# Minibinder mutations against an Erythrobacteraceae S4 domain protein

The target was an RNA-binding S4 domain-containing protein from Erythrobacteraceae, possibly a single domain of it.

Target sequence: MRIDRLLCHLRFVRTRSAACKLVDAGHIRRNGERVTRCSRDVQPGDILTLPLDQAVRLVEITALPTRRGAPRDAQACYRELDPQGQTAIAAPDTPVPAHITRGMPHP

Starting binder sequence: QSEEERRKLKIAGKAFLDIHLELILENPKFSKKFKKKFKKFKKKQTRKIKEPDFGEKKFKRLIRDLRKVMKQQ

The predicted pose of the binder on its target:
């Protein structure tokens, strides 16, 4: 599945345009390797490193969502490897790449 | 922990260190001294990731230790 659709379906971003901006910022990694294109294919078992707003999220993709569903449906498709890091993602707007210069954004 | 789970945690831990260093180096707000300190921290943690007993407990410790280092800037 394209990473831009995936990020939108999993509710990490609101729109595919926002997903592409996040990819183009150049700080997303798939299985440790930088992602440079919005069309990059993502499969179950892949590990994504997502610098969002105030934190870097570490997720393993466990299923591919067929649509943007409810938050519970999205959360069933991935496993958070750092569950303490993610209270700020409730923001409705497209995130600018998070700077970790604020220390631990989600202590 | 299974061998596959250990492999996934090693990938995640290294990626976590790599992206933090990248963001730190790109930001002029961080001092040269802190950038050097974080490079040493990353090198140390990378060695720990390569240890055969690296797993969920040590992965969580890496995350916690990184947060501590970021507060010391």
């Amino acid at each position: 599945m394209r990473i831009d659709r995936l990020l939108c379906h999993l509710r990490f971003v609101r729109t595919r345009s926002a997903a592409c901006k996040l990819v183009d910022a150049g700080h997303i990694r798939r299985n440790g390797e930088r992602v440079t294109r919005c069309s990059r294919d993502v499969q179950p078992g892949d590990i994504l490193t997502l610098p969002l707003d105030q934190a870097v999220r570490l997720v393993e993709i466990t299923a591919l969502p067929t649509r943007r569903g409810a938050p519970r449906d999205a959360q069933a498709c991935y496993r958070e490897l750092d569950p303490q890091g993610q209270t700020a993602i409730a923001a409705p707007d497209t995130p600018v790449p998070a700077h970790i210069t604020r220390g631990m954004p989600h202590p | 922990q299974s061998e596959e789970e250990r492999r996934k945690l090693k990938i995640a831990g290294k990626a976590f260190l790599d992206i933090h260093l990248e963001l730190i180096l790109e930001n002029p707000k961080f001092s040269k001294k802190f950038k050097k300190k974080f490079k040493k921290f990353k090198k140390k943690q990378t060695r720990k990731i390569k240890e055969p007993d690296f797993g969920e407990k040590k992965f969580k410790r890496l995350i916690r230790d990184l947060r501590k280092v970021m507060k010391q800037q």

All structures and outcomes here were computed predictions, and none came from an experiment.

## F59V

F59V, in binder helix 3, gave a poorer predicted binder than the starting sequence, which remained the parent sequence. The phenylalanine ring had rested against target L58 and L81, whereas valine only grazed L58. The binder moved, and the salt bridge to target R79 passed from binder E5 to E56. Valine was probably too short to cover this hydrophobic patch.

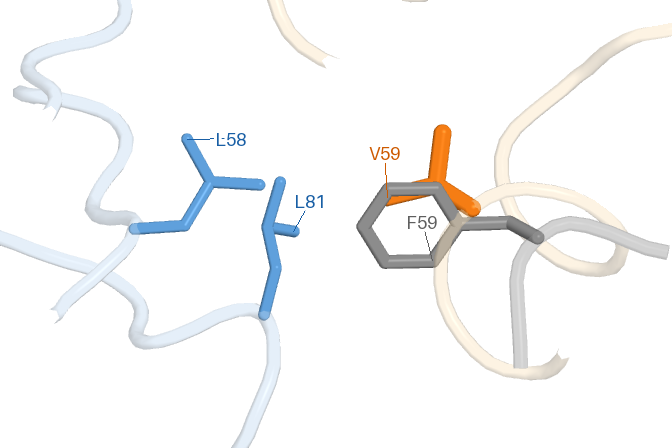
Binder F59V beside target L58 and L81, with the old side chain in gray, the new one in orange and target residues in blue. Only one of the repeated predictions is pictured each time, with dashes for its possible hydrogen bonds; the description keeps to bonds found in a majority of the models.

## E22S

E22S, in helix 1, left the prediction about level and was not kept. Serine preserved the hydrogen bond to target H27 but gave up glutamate's salt bridge with target R34, while binder L23 picked up target I89. The charge pair therefore appeared dispensable.

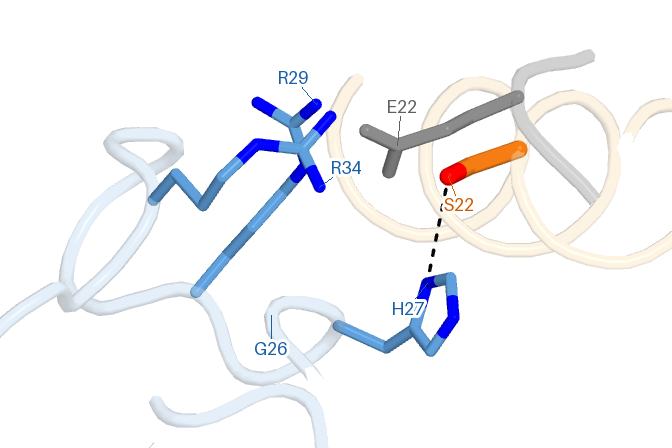
Binder E22S with target G26, H27, R29 and R34.

## I19Y

The modelled interface deteriorated with I19Y, and the mutation was dropped. From helix 1, isoleucine had touched target H27, T49 and V56; tyrosine exchanged T49 for P51. The binder settled differently, so that its E22 and E26 lost their hydrogen bonds to target H27 and its H20 left target V56. The bulky ring may have displaced this stretch of helix.

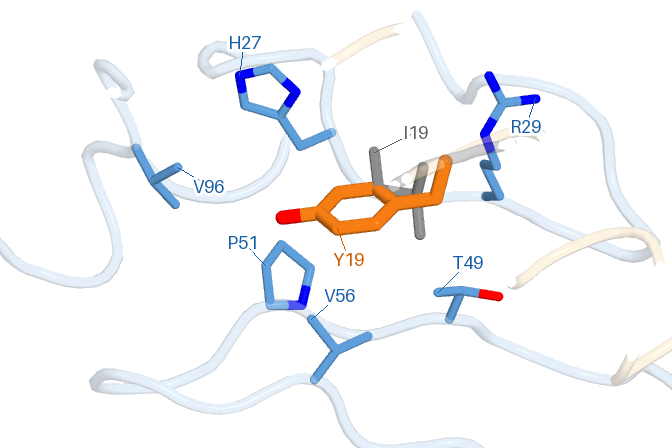
Binder I19Y among target H27, R29, T49, P51 and V56.

## A15L

A15L came out far behind in the prediction and was discarded. Alanine, on helix 1, had sat against target R29 and T49. With leucine the binder could not be placed reliably, leaving no new contacts to interpret. A plausible reason is that the helix lay too close to the target here to admit a larger side chain.

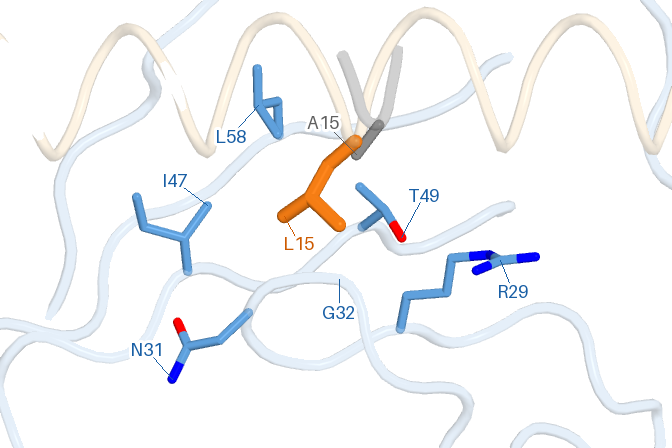
Binder A15L near target R29, N31, I47, T49 and L58.

## H20L

Predicted binding was essentially unchanged by H20L, so the parent sequence stood. The helix 1 histidine had leaned on target V56, and leucine made only glancing contact with target V56 and I89. Extra hydrophobicity apparently offered little without a close fit.

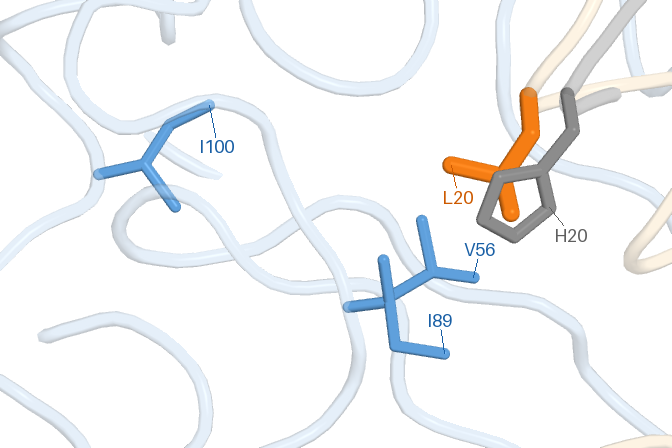
Binder H20L with target V56, I89 and I100.

## E26R

E26R, at the end of helix 1, was computed to be unfavorable and was not retained. Like glutamate, arginine hydrogen-bonded to target H27, and it also lay against that residue. These contacts did not explain the decline, although the reversed charge may have contributed.

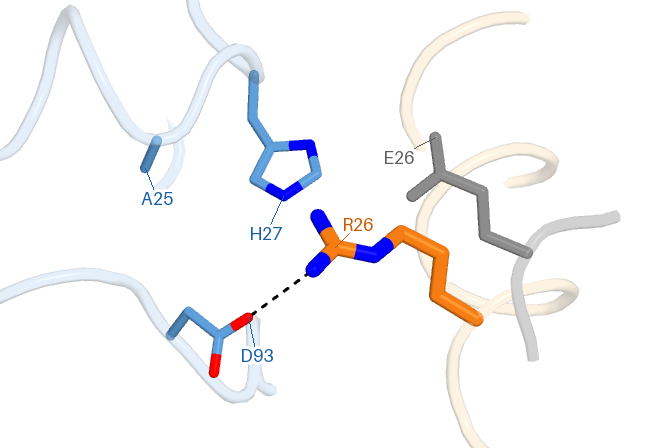
Binder E26R beside target A25, H27 and D93.

## F16N

The modelled interface improved greatly with F16N, and this design became the parent sequence. Phenylalanine, on helix 1, had contacted target V56 and L58. Asparagine kept L58 and formed a hydrogen bond to Q86 in a target loop. The binder also repositioned, bringing its L23 against target I89 and its I63 against target Q86. A polar group may have suited the approach to this loop better than a bare ring, though the hydrogen bond's effect could not be separated from that of the new placement.

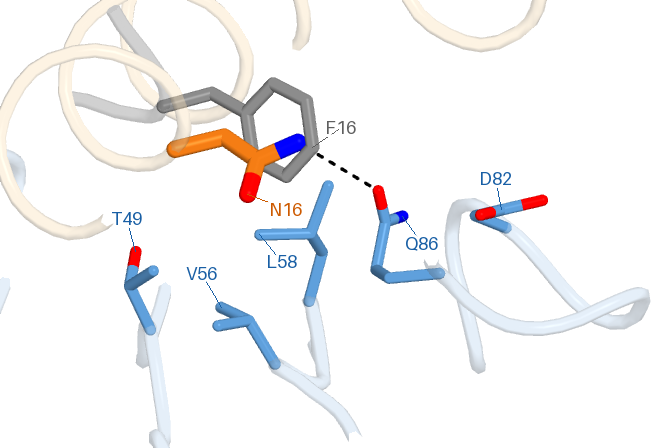
Binder F16N among target T49, V56, L58, D82 and Q86.

## N16Y

N16Y came out about even with the new parent sequence in the prediction, and asparagine stayed. Tyrosine lay against target V56, L58, D82 and Q86, and hydrogen-bonded to D82 and the V56 backbone in place of Q86. Binder A12 and H20 gained contacts, while binder I11 and A15 lost some. Since a large ring was tolerated, phenylalanine's drawback was more likely its inability to hydrogen-bond than its size.

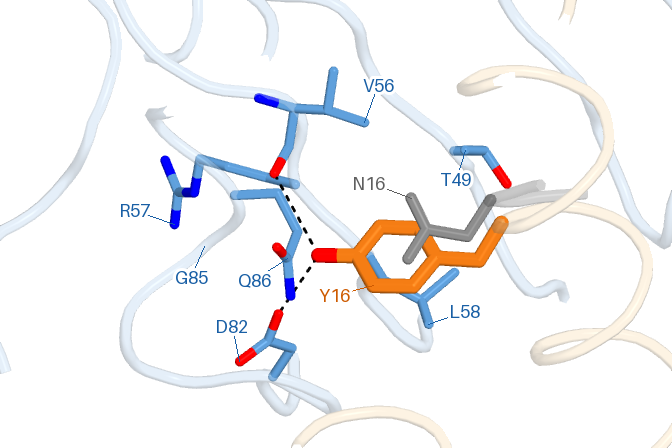
Binder N16Y with target V56, L58, D82 and Q86.

## E22Q

E22Q was computed to be roughly neutral and was set aside. In this parent sequence, glutamate had a hydrogen bond to target H27 and salt bridges with target R29 and R34. Glutamine touched H27 and hydrogen-bonded to those arginines and the target G26 backbone, so neutral polar contacts seemed an adequate substitute. The bond from binder N16 to target Q86 disappeared without an evident net cost.

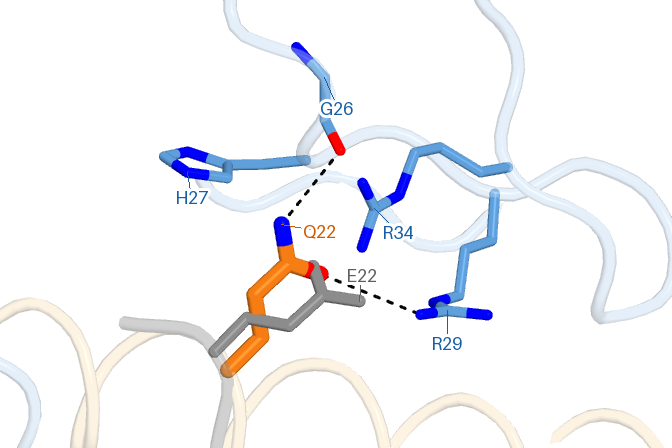
Binder E22Q near target G26, H27, R29 and R34.

## F59I

The F59I design was expected to be a much weaker binder and went no further. Isoleucine found no lasting hold on the target, where phenylalanine had spanned target L58 and L81. Losses extended to helix 1, as binder I11, N16 and I19 lost links to target I47, Q86 and P51, respectively. Together with F59V, this suggested that shorter, branched side chains could not match the ring's reach.

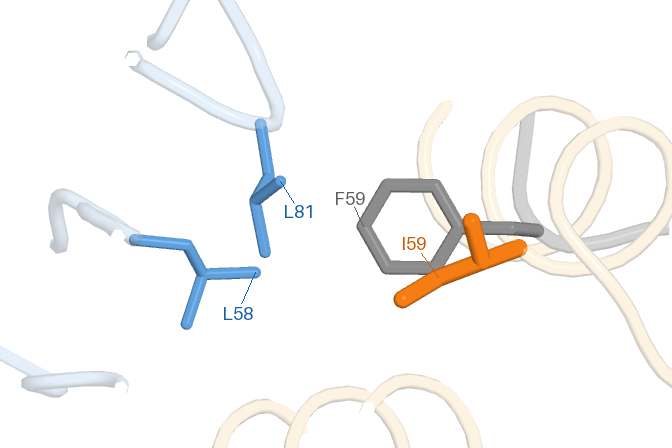
Binder F59I beside target L58 and L81.

## N27M

With N27M, in the loop after helix 1, the modelled interface held steady, and the parent sequence was kept. Asparagine had touched target P92, but methionine had no consistent partner. Binder N16 and I63 also lost their links to target Q86. The contacts did not show why these losses cost so little.

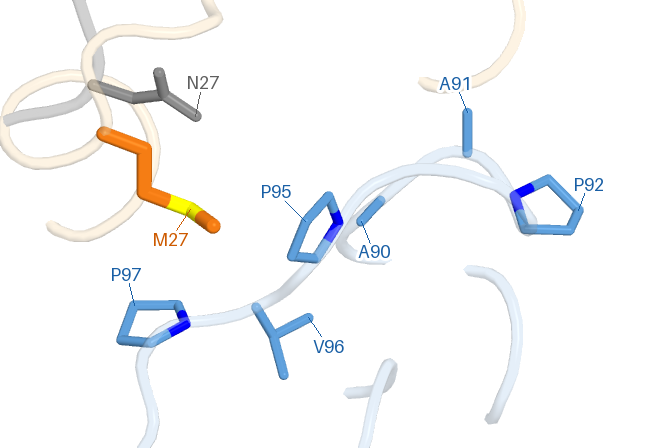
Binder N27M with target A90, A91, P92 and P95.

## L23I

L23I was neither a better nor a poorer predicted binder and was not adopted. Leucine, on helix 1, had reached target H27 and I89, while isoleucine kept only H27. Binder Q73 met target P92, and binder N16 and I63 again lost their links to target Q86. The exact branching at position 23 seemed unimportant.

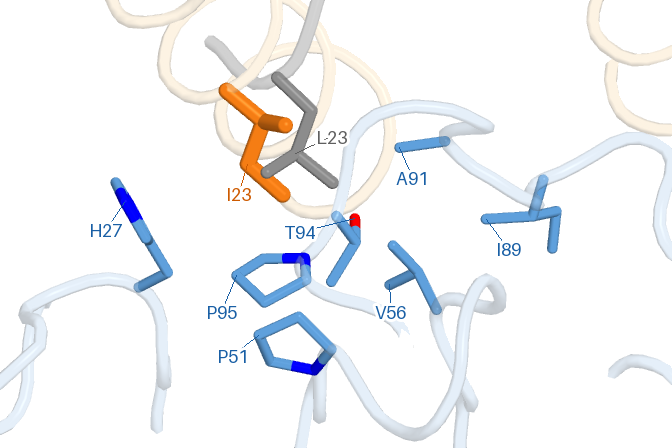
Binder L23I among target H27, P51, V56 and I89.

## K8H

K8H came out behind in the prediction, so lysine stayed. Early in helix 1, lysine had lain along target I47 and E60 and formed a salt bridge with E60, despite the positive target R79 nearby. Histidine retained only I47, and binder E5 lost its salt bridge with R79. Shorter and mostly uncharged, histidine probably could not sustain this network of charges.

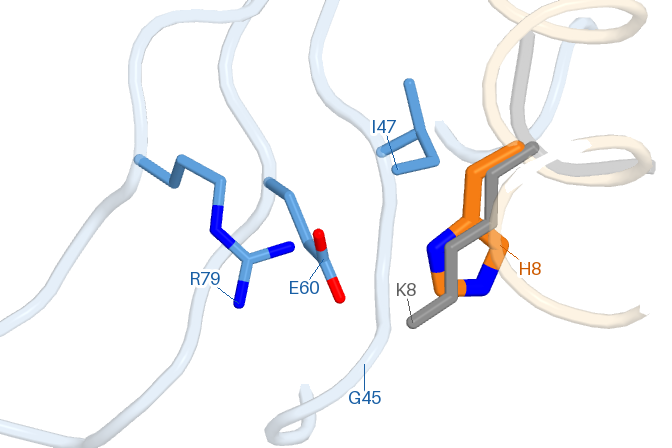
Binder K8H with target G45, I47, E60 and R79.

## I63M

I63M gave a better predicted binder and was carried forward, making F16N+I63M the parent sequence. Isoleucine, on helix 3, had touched target D82 and Q86. Methionine kept D82, reached target L58 and made a backbone hydrogen bond with Q86. Binder H20 and L66 now met Q86 and binder R67 met target Q84, although binder N16 lost its hydrogen bond. The longer, flexible side chain may have joined the hydrophobic cluster around L58 while letting the target loop settle against the binder.

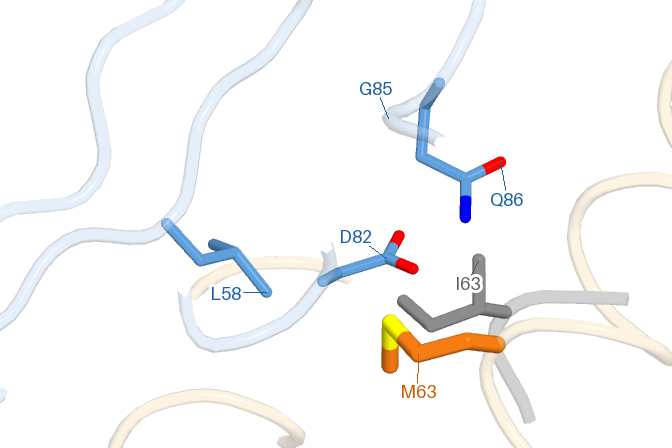
Binder I63M beside target L58, D82, G85 and Q86.

## A15T

Against the updated parent sequence, A15T was computed to be unfavorable, and alanine was retained. Threonine kept alanine's contact with target R29, reached target G32 and hydrogen-bonded to target T49, but binder D18 no longer rested on R29. As with A15L, crowding was the likely cause, and the new hydrogen bond did not appear to offset it.

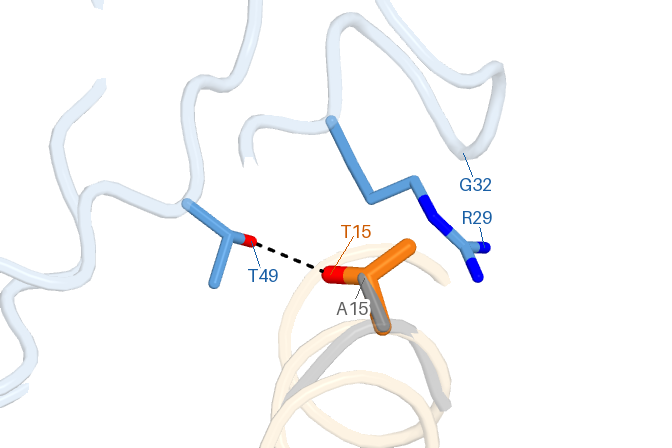
Binder A15T near target R29, G32 and T49.

## L66N

L66N made no appreciable difference to predicted binding and was left out. The helix 3 leucine had rested on target Q86; asparagine maintained that contact and added a hydrogen bond. Such a bond may merely replace those that the amides would otherwise make with water.

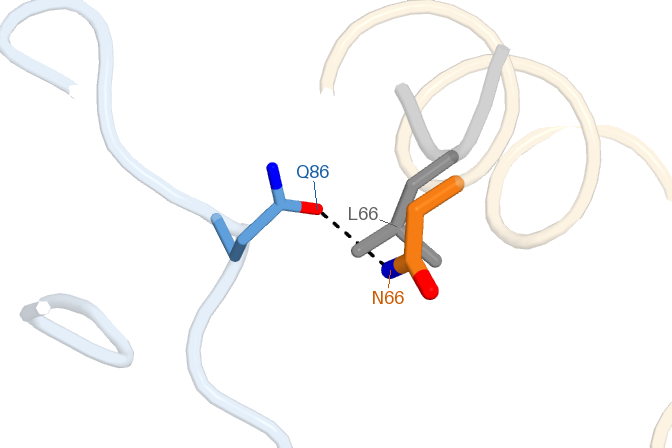
Binder L66N with target Q86.

## L23M

The L23M design was expected to bind about as well as the parent sequence, which stayed in place. Methionine preserved leucine's contacts with target H27 and I89 and added target P51. Taken with L23I, this suggested a site that accepted several hydrophobic shapes of similar size.

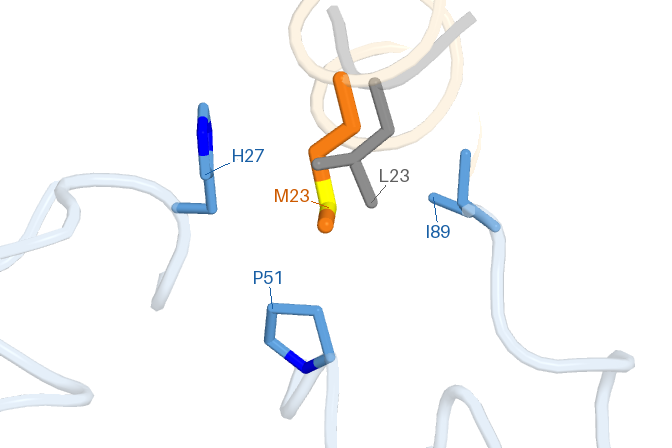
Binder L23M among target H27, P51 and I89.

## K29S

The prediction hardly moved with K29S, and the mutation was not kept. Lysine, in the binder loop after helix 1, had touched target P92, whereas serine made no persistent contact. Like N27M, this implied that contact with P92 contributed little.

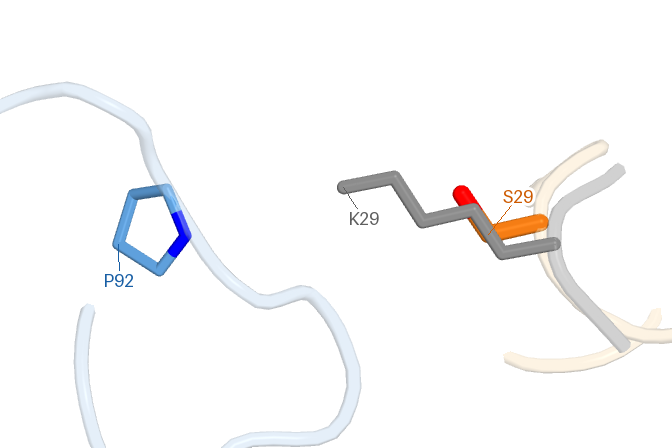
Binder K29S beside target P92.

## E22R

E22R came out level in the prediction, and glutamate remained. Arginine gave up the salt bridges with target R29 and R34 and placed a positive charge near R34. It lay against target H27 and hydrogen-bonded to the target G26 backbone instead of H27. As serine and glutamine were also tolerated, charge seemed to matter little at this position.

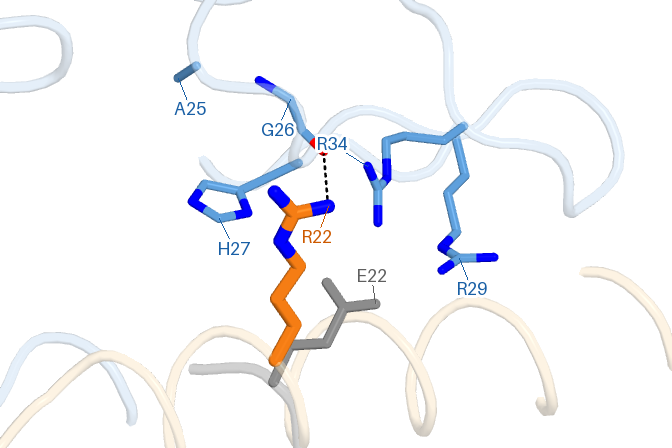
Binder E22R with target A25, G26, H27, R29 and R34.

## F16N+I63M

The best design overall was F16N+I63M. Its interface was modelled with confidence, and it was expected to be a much stronger binder than the starting sequence.

Final binder sequence: QSEEERRKLKIAGKANLDIHLELILENPKFSKKFKKKFKKFKKKQTRKIKEPDFGEKKFKRLMRDLRKVMKQQ

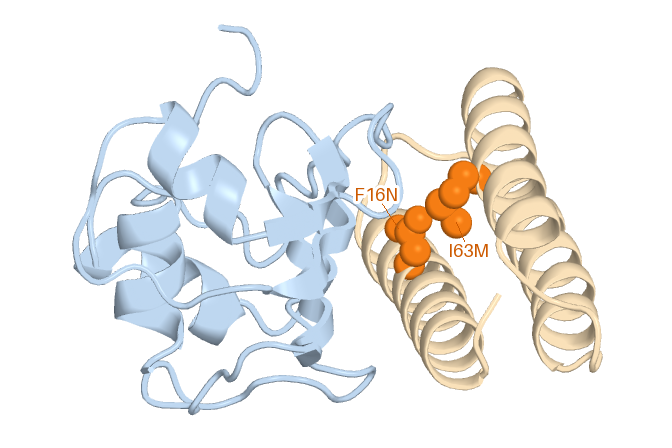
The whole F16N+I63M complex, with the target in pale blue, the binder in pale orange and the mutated side chains as orange spheres.

The predictions favored a binder that covered the hydrophobic patch around target L58 and L81 and engaged the target loop from D82 to I89. On binder helix 3, that meant phenylalanine at 59 and the long, flexible methionine at 63. On helix 1, it meant a small alanine at 15, a side chain able to hydrogen-bond at 16 (asparagine or tyrosine), and isoleucine rather than tyrosine at 19. Lysine was preferred at binder position 8, facing target E60, and glutamate at 26, facing target H27.

Binder positions 20, 27, 29 and 66 tolerated the replacements tried, as did 22 with other polar residues and 23 with other hydrophobic ones. The predictions disfavored added bulk at 15 or 19, short branched side chains at 59, phenylalanine at 16, histidine at 8 and arginine at 26.